# Antibody Fv mutations against a bacterial OmpH family outer membrane protein

Target, an OmpH family outer membrane protein: MKKILKTFLVLSGAGVITSYGVDFVCVNGDKLLKESEYAQKLKKEVEKKRKEFIEKFQEKARELVTKIRQLQTELSSGMLSDEAKKEKQKELIKLQQELQMLQITTQQEVQRYITSQLQKLDKLTKSALKALSRVKGFKVALDCNAVLYYDPSVDITDEVAKILDQLAEEAEAEKK

Starting Fv: VH: EVKLLESGPGLVAPSESLSITCTISGFSRNKPVLSWIRQPPGKGLEWLGVILKKGGAFFNSLFKSRLSITRDNSKSQVFLEMDSLQTDDTAMYYCAKNLNGFSLAYWGQGTSVTVSS VL: EIVMTQSPKFMSTSIGDRVNITCKATQNDKKFRTWYQQKPGQSPQALIFLTSSRYTGVPARFTGSGSGTDFTLTINNVKSEDLADYFCLQGNRSLYTFGSGTKLEIK

In silico complex, binder last:
């Protein structure tokens, strides 16, 4: 049984032509991050904050790491009583757990901050897309990287970046 | 589809006040950001001011002392009031919807105001 | 603050011609230009946003370009229905400035 091929009929200007705006467009997220001034500012703020979290972790961790190394040296010396060895092993385990928890907590704080900032960008990007849809006539915006094929004319990333920056500037002016 | 309709007095005497209403209609309840623009006969476009969703307004500095822009969101109406009219205030008056991040995307048909003694 | 001067102020052209209308700002405001067409007896209608993007339904013979202080609306293959006044606009929600305007007539 042969498959039925879909055929699209394109009529020239002599017939009934339904001319719509492009129903589907796409946005490239990586390109948007490069071309939007707001997204670039957000990226710099995220990097600055991430460095601050790491610096705070290193400051808090320094004392713990020093104590852990000191206890490891003492326990390997062979000069401790069985009672002292047991107490120092308990302390070592506690400090190792504290360091591990500090590392996990720091990574969670960084990820939560990044996610929060990306949500702000996503919300504003969707507002830009909603506004663009009204003036360009598209109905759906896809991730350019999620489609198998697109003509470059449906890539509206540059326009989204420009509108996103204008919306961000207007939001800042409204606060003043 | 959003539609804007201006209505005003048509004729106003010098030194009197002008009041124009922009009525907003369409499928959705909204509180659009709206600008007022005027065009004297045979001349260019002059931006007068804007009203934001919550009722805050900004004005062209040339007109700021005589303008008031207010809104009644329950009636979907925006009001332009201008004091101390003179003959050079004779113009077509438009309201226009600012679409998020775009300039003035949708315009009304305008209402003619003549200032004459 | 910003004044935008359009050139020419008046142009008479023939059907099929290419027309350039310029909008020059007194300083670089780092903002996009919107272009409007106003046919006789009508309200302005938007043609171009973001300096070079066409609104839906605007014919491809209308193109926008420029940056900095100098912006251009180009009409290729002028048609009789293009008889209108043309305005550039700059601004955001809290302050707008229109260009001085250009009247286009057909010979």
């Amino acid at each position: 049984m042969k498959k039925i091929l879909k055929t699209f009929l394109v009529l020239s200007g002599a017939g009934v032509i339904t001319s719509y705006g492009v129903d589907f467009v796409c946005v490239n997220g990586d390109k948007l991050l490069k071309e939007s001034e707001y997204a670039q500012k957000l990226k710099k703020e995220v990097e600055k904050k991430r460095k601050e979290f790491i610096e705070k972790f290193q400051e808090k961790a320094r004392e713990l790491v020093t104590k852990i190394r000191q206890l490891q040296t003492e326990l390997s010396s062979g000069m401790l009583s069985d009672e002292a060895k047991k107490e120092k092993q308990k302390e070592l385990i506690k400090l190792q757990q504290e360091l591990q928890m500090l590392q996990i907590t720091t990574q969670q704080e960084v990820q939560r901050y990044i996610t929060s900032q990306l949500q702000k960008l996503d919300k504003l990007t969707k507002s830009a897309l909603k506004a663009l849809s009204r003036v360009k006539g598209f109905k759906v915006a896809l991730d350019c990287n999620a489609v198998l094929y697109y003509d470059p004319s449906v890539d509206i990333t540059d326009e989204v970046a420009k509108i996103l920056d204008q919306l961000a500037e207007e939001a800042e002016a409204e606060k003043k | 589809e959003v539609k804007l309709l201006e209505s005003g007095p048509g004729l106003v005497a010098p030194s009197e006040s002008l009041s124009i209403t922009c009525t907003i209609s369409g499928f959705s309840r909204n509180k659009p950001v709206l600008s007022w623009i005027r065009q004297p006969p045979g001349k260019g476009l002059e931006w007068l001011g804007v009203i934001l969703k919550k009722g805050g307004a900004f004005f062209n500095s040339l007109f700021k002392s005589r303008l008031s822009i207010t809104r009644d969101n329950s009636k979907s109406q925006v009001f332009l009031e201008m004091d101390s009219l003179q003959t050079d205030d004779t113009a077509m008056y438009y309201c226009a919807k600012n679409l998020n991040g775009f300039s003035l995307a949708y315009w009304g048909q305008g209402t003619s105001v003549t200032v004459s003694s | 603050e910003i004044v935008m001067t359009q050139s020419p102020k008046f142009m008479s052209t023939s059907i099929g011609d290419r027309v350039n209308i310029t909008c020059k700002a007194t300083q670089n405001d780092k903002k996009f230009r919107t272009w409007y067409q106003q046919k006789p007896g009508q309200s302005p209608q938007a043609l171009i946003f973001l300096t070079s993007s066409r609104y839906t339904g605007v014919p491809a013979r209308f193109t926008g370009s420029g940056s900095g202080t100098d912006f251009t609306l180009t009409i290729n293959n002028v048609k009789s229905e293009d008889l209108a006044d043309y305005f550039c606009l700059q601004g955001n929600r809290s302050l707008y400035t229109f260009g001085s305007g250009t009247k286009l007539e057909i010979k």

The site was almost entirely helical, spanning target Lys130 to Gly137 and Glu159 to Glu174. It combined hydrophobic residues (Ala131, Leu132, Val135, Ile163, Leu167) with charged ones, including Arg134, Glu169, Glu170 and Glu174.

All structures and outcomes here came from computation, and no affinity was measured. Each step was compared with the parent, the best design up to that point. Numbering runs sequentially along each chain. Antibody residues carry VH or VL, and unprefixed residues belong to the target.

## Step 1: VH p.Phe102Tyr and VL p.Arg93Lys

Together, these mutations were predicted to impair binding. In the parent, VH Phe102 in CDR-H3 rested on Ala131, Leu132, Val135 and Ile163, while VL Arg93 in CDR-L3 lay against Glu170 and Glu174. The variant could not be placed reliably on the target. A hydroxyl may have suited the hydrophobic patch poorly, but neither mutation was tested alone. Both were dropped.

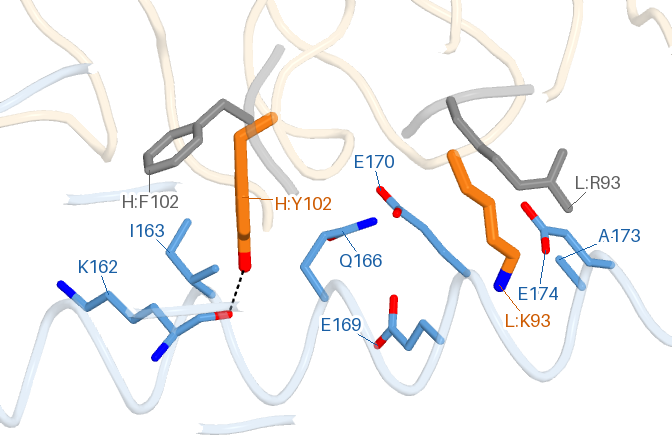
VH p.Phe102Tyr and VL p.Arg93Lys near target Ile163, Glu170 and Glu174, with old side chains gray, new ones orange and target residues blue. Each close-up shows one of several predicted models, with close polar atoms joined by dashes; the text goes by what most predictions agree on, which may be fewer bonds.

## Step 2: VH p.Asn100Ile

Predicted binding was essentially unchanged by VH p.Asn100Ile. The CDR-H3 asparagine had only grazed Ala131, Ile163 and Leu167, whereas isoleucine packed against the first two. However, VH Phe102 left Ala131, Leu132 and Val135 for Gln166, so gains and losses may have cancelled. The parent stayed.

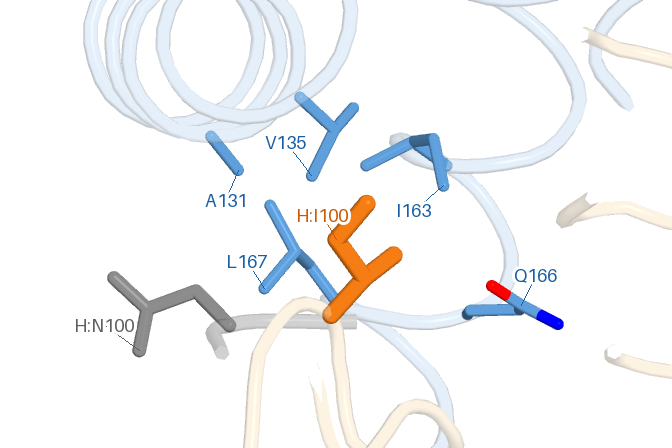
VH p.Asn100Ile with target Ala131, Ile163 and Leu167.

## Step 3: VH p.Gly101Ile

The design with VH p.Gly101Ile was predicted to bind worse and was discarded. The CDR-H3 glycine had brushed Ile163, Gln166, Leu167 and Glu170, and the variant yielded no dependable binding orientation. This parent's loop may have had little room for a branched side chain.

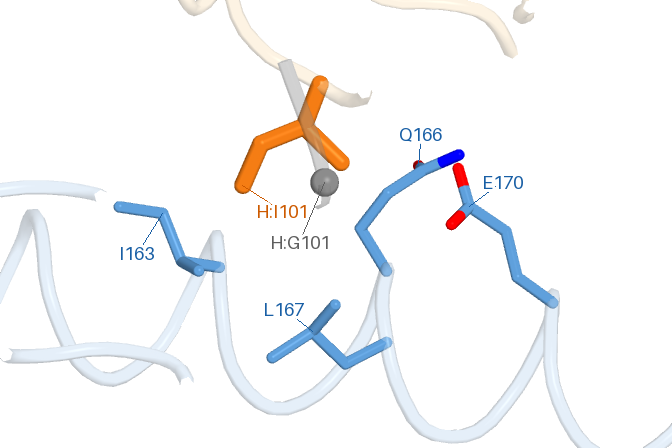
VH p.Gly101Ile with target Ile163, Gln166, Leu167 and Glu170.

## Step 4: VL p.Phe49Met

VL p.Phe49Met was predicted to impair binding. Although a framework residue, the phenylalanine had covered Leu132, Val135 and Lys136. With methionine, the model settled on no trustworthy complex, suggesting that a flexible chain was a poor substitute for the flat ring. Phenylalanine was retained.

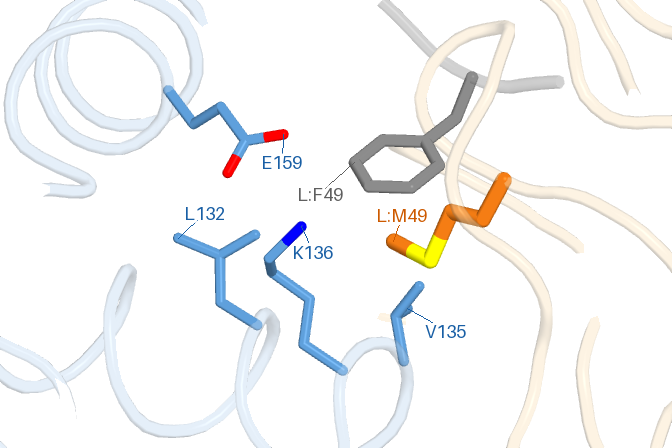
VL p.Phe49Met with target Leu132, Val135 and Lys136.

## Step 5: VH p.Arg29Glu and VL p.Tyr55Phe

This pair was predicted to improve binding and became the parent. VH position 29, in CDR-H1, made no lasting target contact with either side chain. VL position 55, in CDR-L2, lay on Val135 before and after, a nonpolar partner that plausibly had no use for the hydroxyl. Elsewhere, CDR-H2 gained contacts: VH Leu52 met Ala173, and the backbones of VH Lys53 and VH Lys54 hydrogen-bonded to Glu174. The benefit could not be assigned to either mutation.

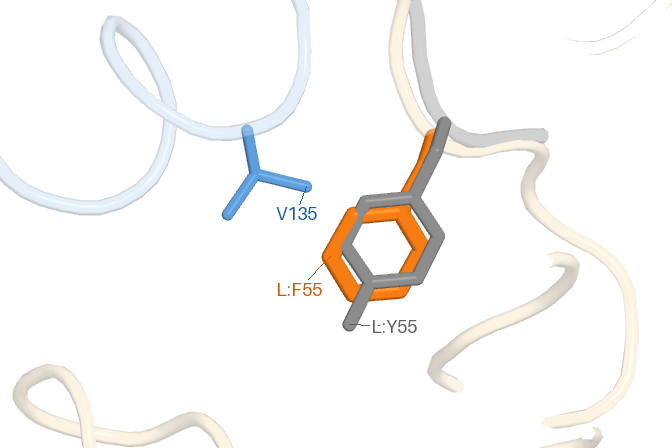
VL p.Tyr55Phe with target Val135.

## Step 6: VH p.Asn100Thr

With VH p.Asn100Thr, the Fv was predicted to bind better, and the mutation was carried forward. Asparagine had packed on Leu167 in this parent. Threonine kept that contact, added Gln166 and Glu170, and hydrogen-bonded to Glu170, though CDR-H2 lost some of its hold on Ala173 and Glu174. A methyl and a hydroxyl probably suited this partly polar surface, offering a hydrogen bond that the isoleucine of step 2 could not.

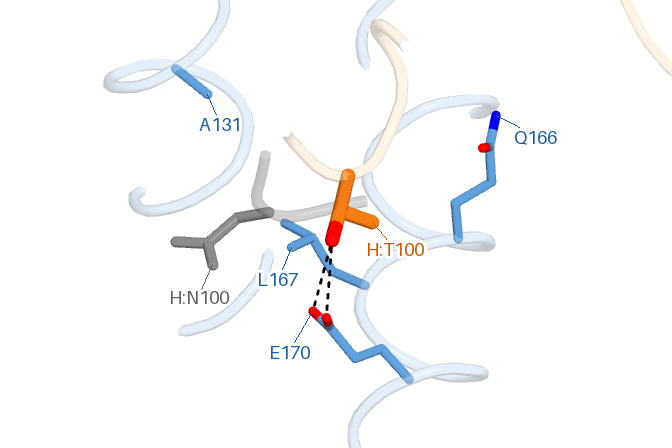
VH p.Asn100Thr with target Gln166, Leu167 and Glu170.

## Step 7: VH p.Gly56Ala and VL p.Arg93Pro

The two mutations were predicted to improve binding and were both kept. In CDR-H2, the glycine had made no stable contact, but VH Ala56 touched Glu174 and hydrogen-bonded to it through the backbone. VL Pro93 lay against Glu169, Glu170 and Ala173, where arginine had met only Ala173. VH residues 52 to 54 also gained contacts with Glu174, while VH Thr100 lost its packing on Gln166 and Leu167 and its bond to Glu170. Both substitutions restrict backbone motion and may have steadied their loops, but their effects were not separated.

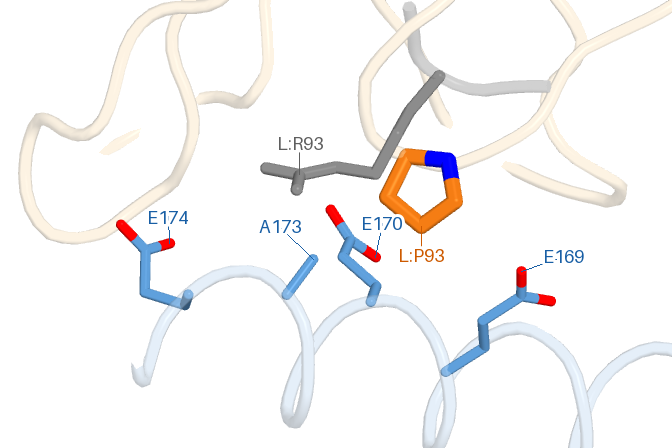
VL p.Arg93Pro with target Glu169, Glu170 and Ala173.

## Step 8: VL p.Phe32Ser

VL p.Phe32Ser gave a design predicted to bind worse. The CDR-L1 ring had leaned on Lys162, whereas serine only skimmed Gln166, and VH Phe102 lost Gln166 and Glu169. Serine was probably too small to cover the lysine's hydrocarbon stem. It was not kept.

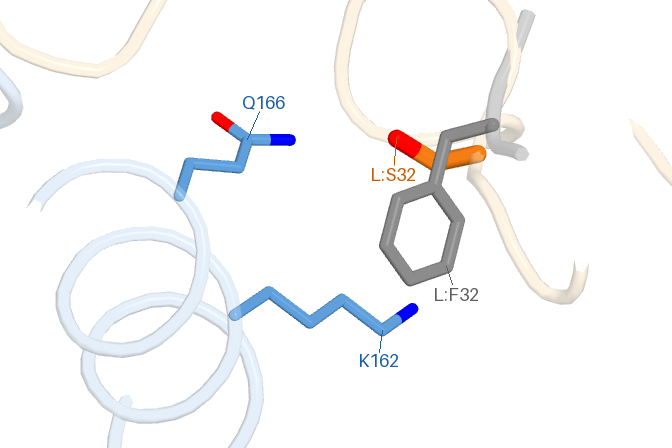
VL p.Phe32Ser with target Lys162 and Gln166.

## Step 9: VH p.Leu99Thr

Threonine at VH position 99 was predicted to impair binding, so leucine stayed. From CDR-H3, leucine had reached Ala131, Arg134 and Val135, while the shorter, more polar threonine held none of them. VH Ser28 gained a hydrogen bond to Arg134, but VH Lys97 also approached that like charge. The lost hydrophobic packing was the likely cost.

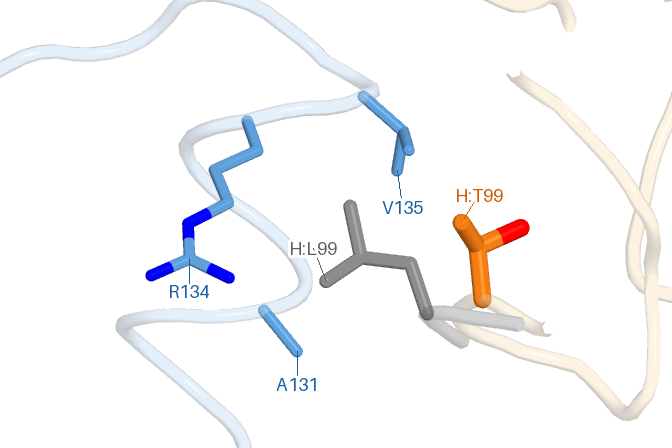
VH p.Leu99Thr with target Ala131, Arg134 and Val135.

## Step 10: VH p.Leu52Val

The VH p.Leu52Val variant was predicted to bind far worse and was set aside. Leucine had packed against Glu174, which valine scarcely reached. The backbone hydrogen bonds from VH Lys53, VH Lys54 and VH Ala56 to Glu174 disappeared, although VH Lys54 found a bond to that residue's backbone. Leucine's length and shape apparently helped position CDR-H2.

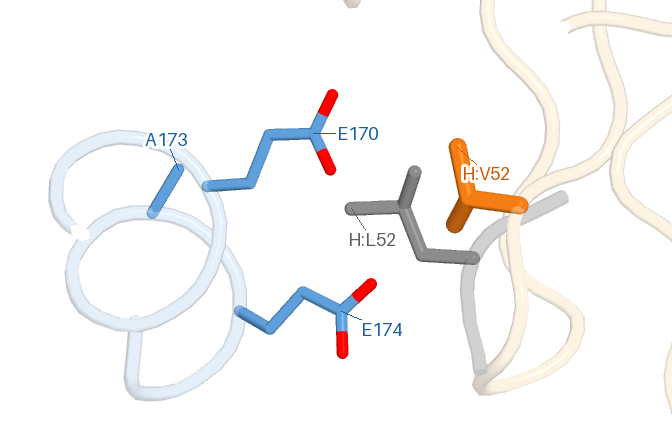
VH p.Leu52Val with target Glu170, Ala173 and Glu174.

## Step 11: VH p.Ser103Ile

VH p.Ser103Ile was predicted to improve binding and joined the parent. The CDR-H3 serine had no persistent contact, and isoleucine itself only lightly touched Ile163 and Gln166. VH Thr100, however, moved from Val135 to pack on both and hydrogen-bond to Gln166. VH Leu99 lost Arg134, and VL Pro93 lost Glu169. The gain was probably indirect, with the larger side chain reseating the loop.

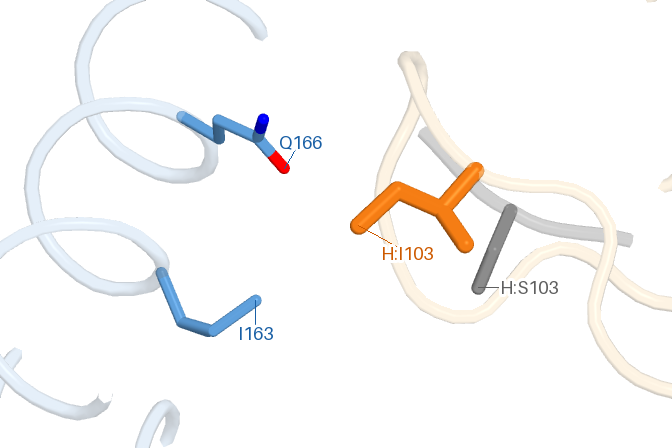
VH p.Ser103Ile with target Ile163 and Gln166.

## Step 12: VH p.Lys54Leu and VL p.Asp29Lys

This combination was predicted to bind worse and was dropped. In CDR-H2, VH Leu54 preserved the lysine's packing and backbone hydrogen bond with Glu174. VL position 29, in CDR-L1, had no steady contact either way. Elsewhere, the salt bridge from VL Lys31 to Glu169 broke, and VH Tyr106 left Val135. These losses may have mattered, but could not be traced to one mutation.

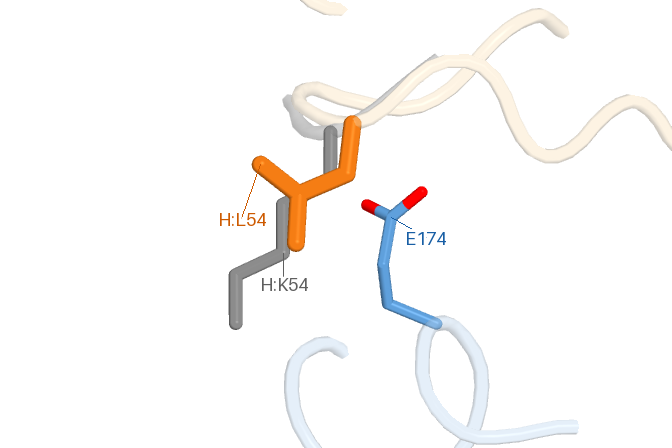
VH p.Lys54Leu with target Glu174.

## Step 13: VH p.Lys54Ile

On its own, VH p.Lys54Ile was predicted to impair binding severely. Isoleucine also kept the lysine's contacts with Glu174, but VH Gly55 and VH Ala56 lost their backbone bonds to it. Branching near the backbone may have distorted the turn. Both this mutation and the leucine of step 12 also removed a positive charge near an acidic patch, a possible shared cost. Lysine remained.

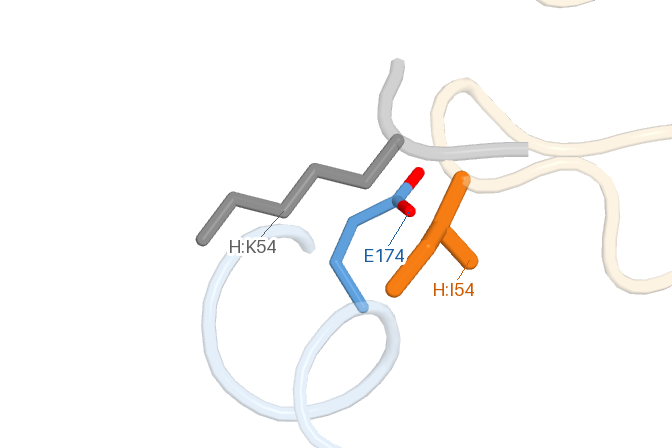
VH p.Lys54Ile with target Glu174.

## Step 14: VH p.Gly101Ile

On the current parent, VH p.Gly101Ile left predicted binding about the same and was not adopted. Isoleucine kept the glycine's backbone hydrogen bond to Glu170 and added packing there. VH Phe58 gained Ala173 as VL Pro93 lost it. The contrast with step 3 suggested that the intervening mutations had made room for the side chain.

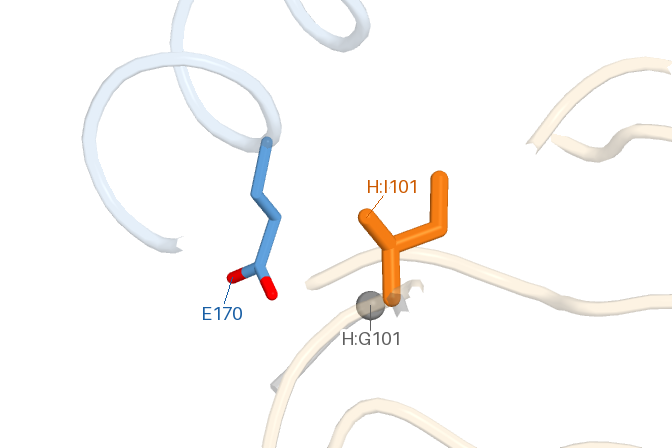
VH p.Gly101Ile with target Glu170.

## Step 15: VH p.Ala105Asp

With VH p.Ala105Asp, the design was predicted to bind much worse, so alanine was kept. This CDR-H3 residue had just touched Val135, and aspartate made no steady contact. VH Gly55 and VH Ala56 also lost their bonds to Glu174. A charge beside the hydrophobic patch may have shifted the Fv, though the local contacts alone did not explain so large a drop.

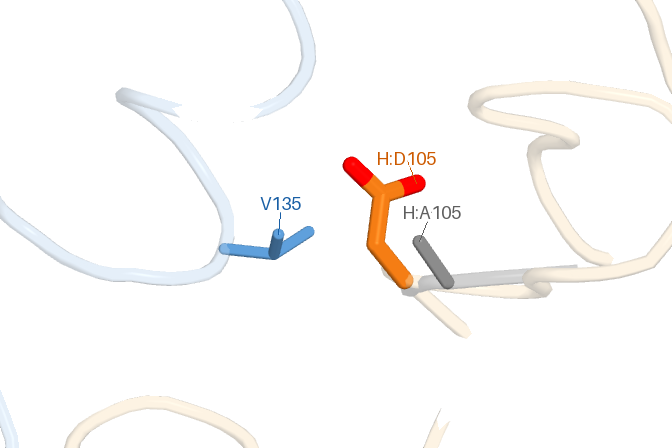
VH p.Ala105Asp with target Val135.

## Final design

The best design was the one from step 11: VH: EVKLLESGPGLVAPSESLSITCTISGFSENKPVLSWIRQPPGKGLEWLGVILKKGAAFFNSLFKSRLSITRDNSKSQVFLEMDSLQTDDTAMYYCAKNLTGFILAYWGQGTSVTVSS VL: EIVMTQSPKFMSTSIGDRVNITCKATQNDKKFRTWYQQKPGQSPQALIFLTSSRFTGVPARFTGSGSGTDFTLTINNVKSEDLADYFCLQGNPSLYTFGSGTKLEIK

It carried VH p.Arg29Glu, p.Gly56Ala, p.Asn100Thr and p.Ser103Ile, with VL p.Tyr55Phe and p.Arg93Pro. It was predicted to bind far better than the starting Fv, with moderate confidence in the modelled interface.

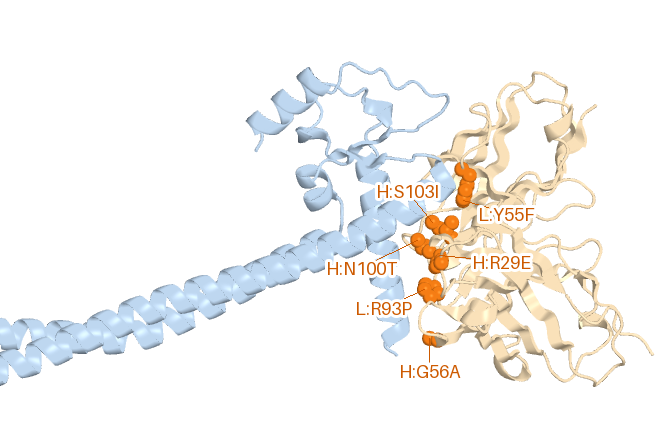
The final complex, with the target pale blue, the Fv pale orange and side chains that differ from the start as orange spheres.

## What the target wants from a binder

The predictions favored sizeable hydrophobic side chains around Ala131, Leu132 and Val135, notably VL Phe49 and VH Leu99, with VL Phe55 alongside. On the other helical stretch, they favored an aromatic VL Phe32 against Lys162, a small hydroxyl-bearing VH Thr100 at Gln166, and a bulky VH Ile103 nearby. Hydrogen bonds from VL Ser53 to Glu159 and VL Thr56 to the Val135 backbone appeared in both the starting and final models.

At the acidic end, the models favored a CDR-H2 backbone that hydrogen-bonded to Glu174, supported by VH Leu52 and VH Lys54. Every large predicted loss disturbed those bonds. The predictions argued against shrinking VH Leu52, VH Leu99 or VL Phe32, swapping VL Phe49 for methionine, putting an aliphatic residue at VH position 54, or placing an acid at VH position 105.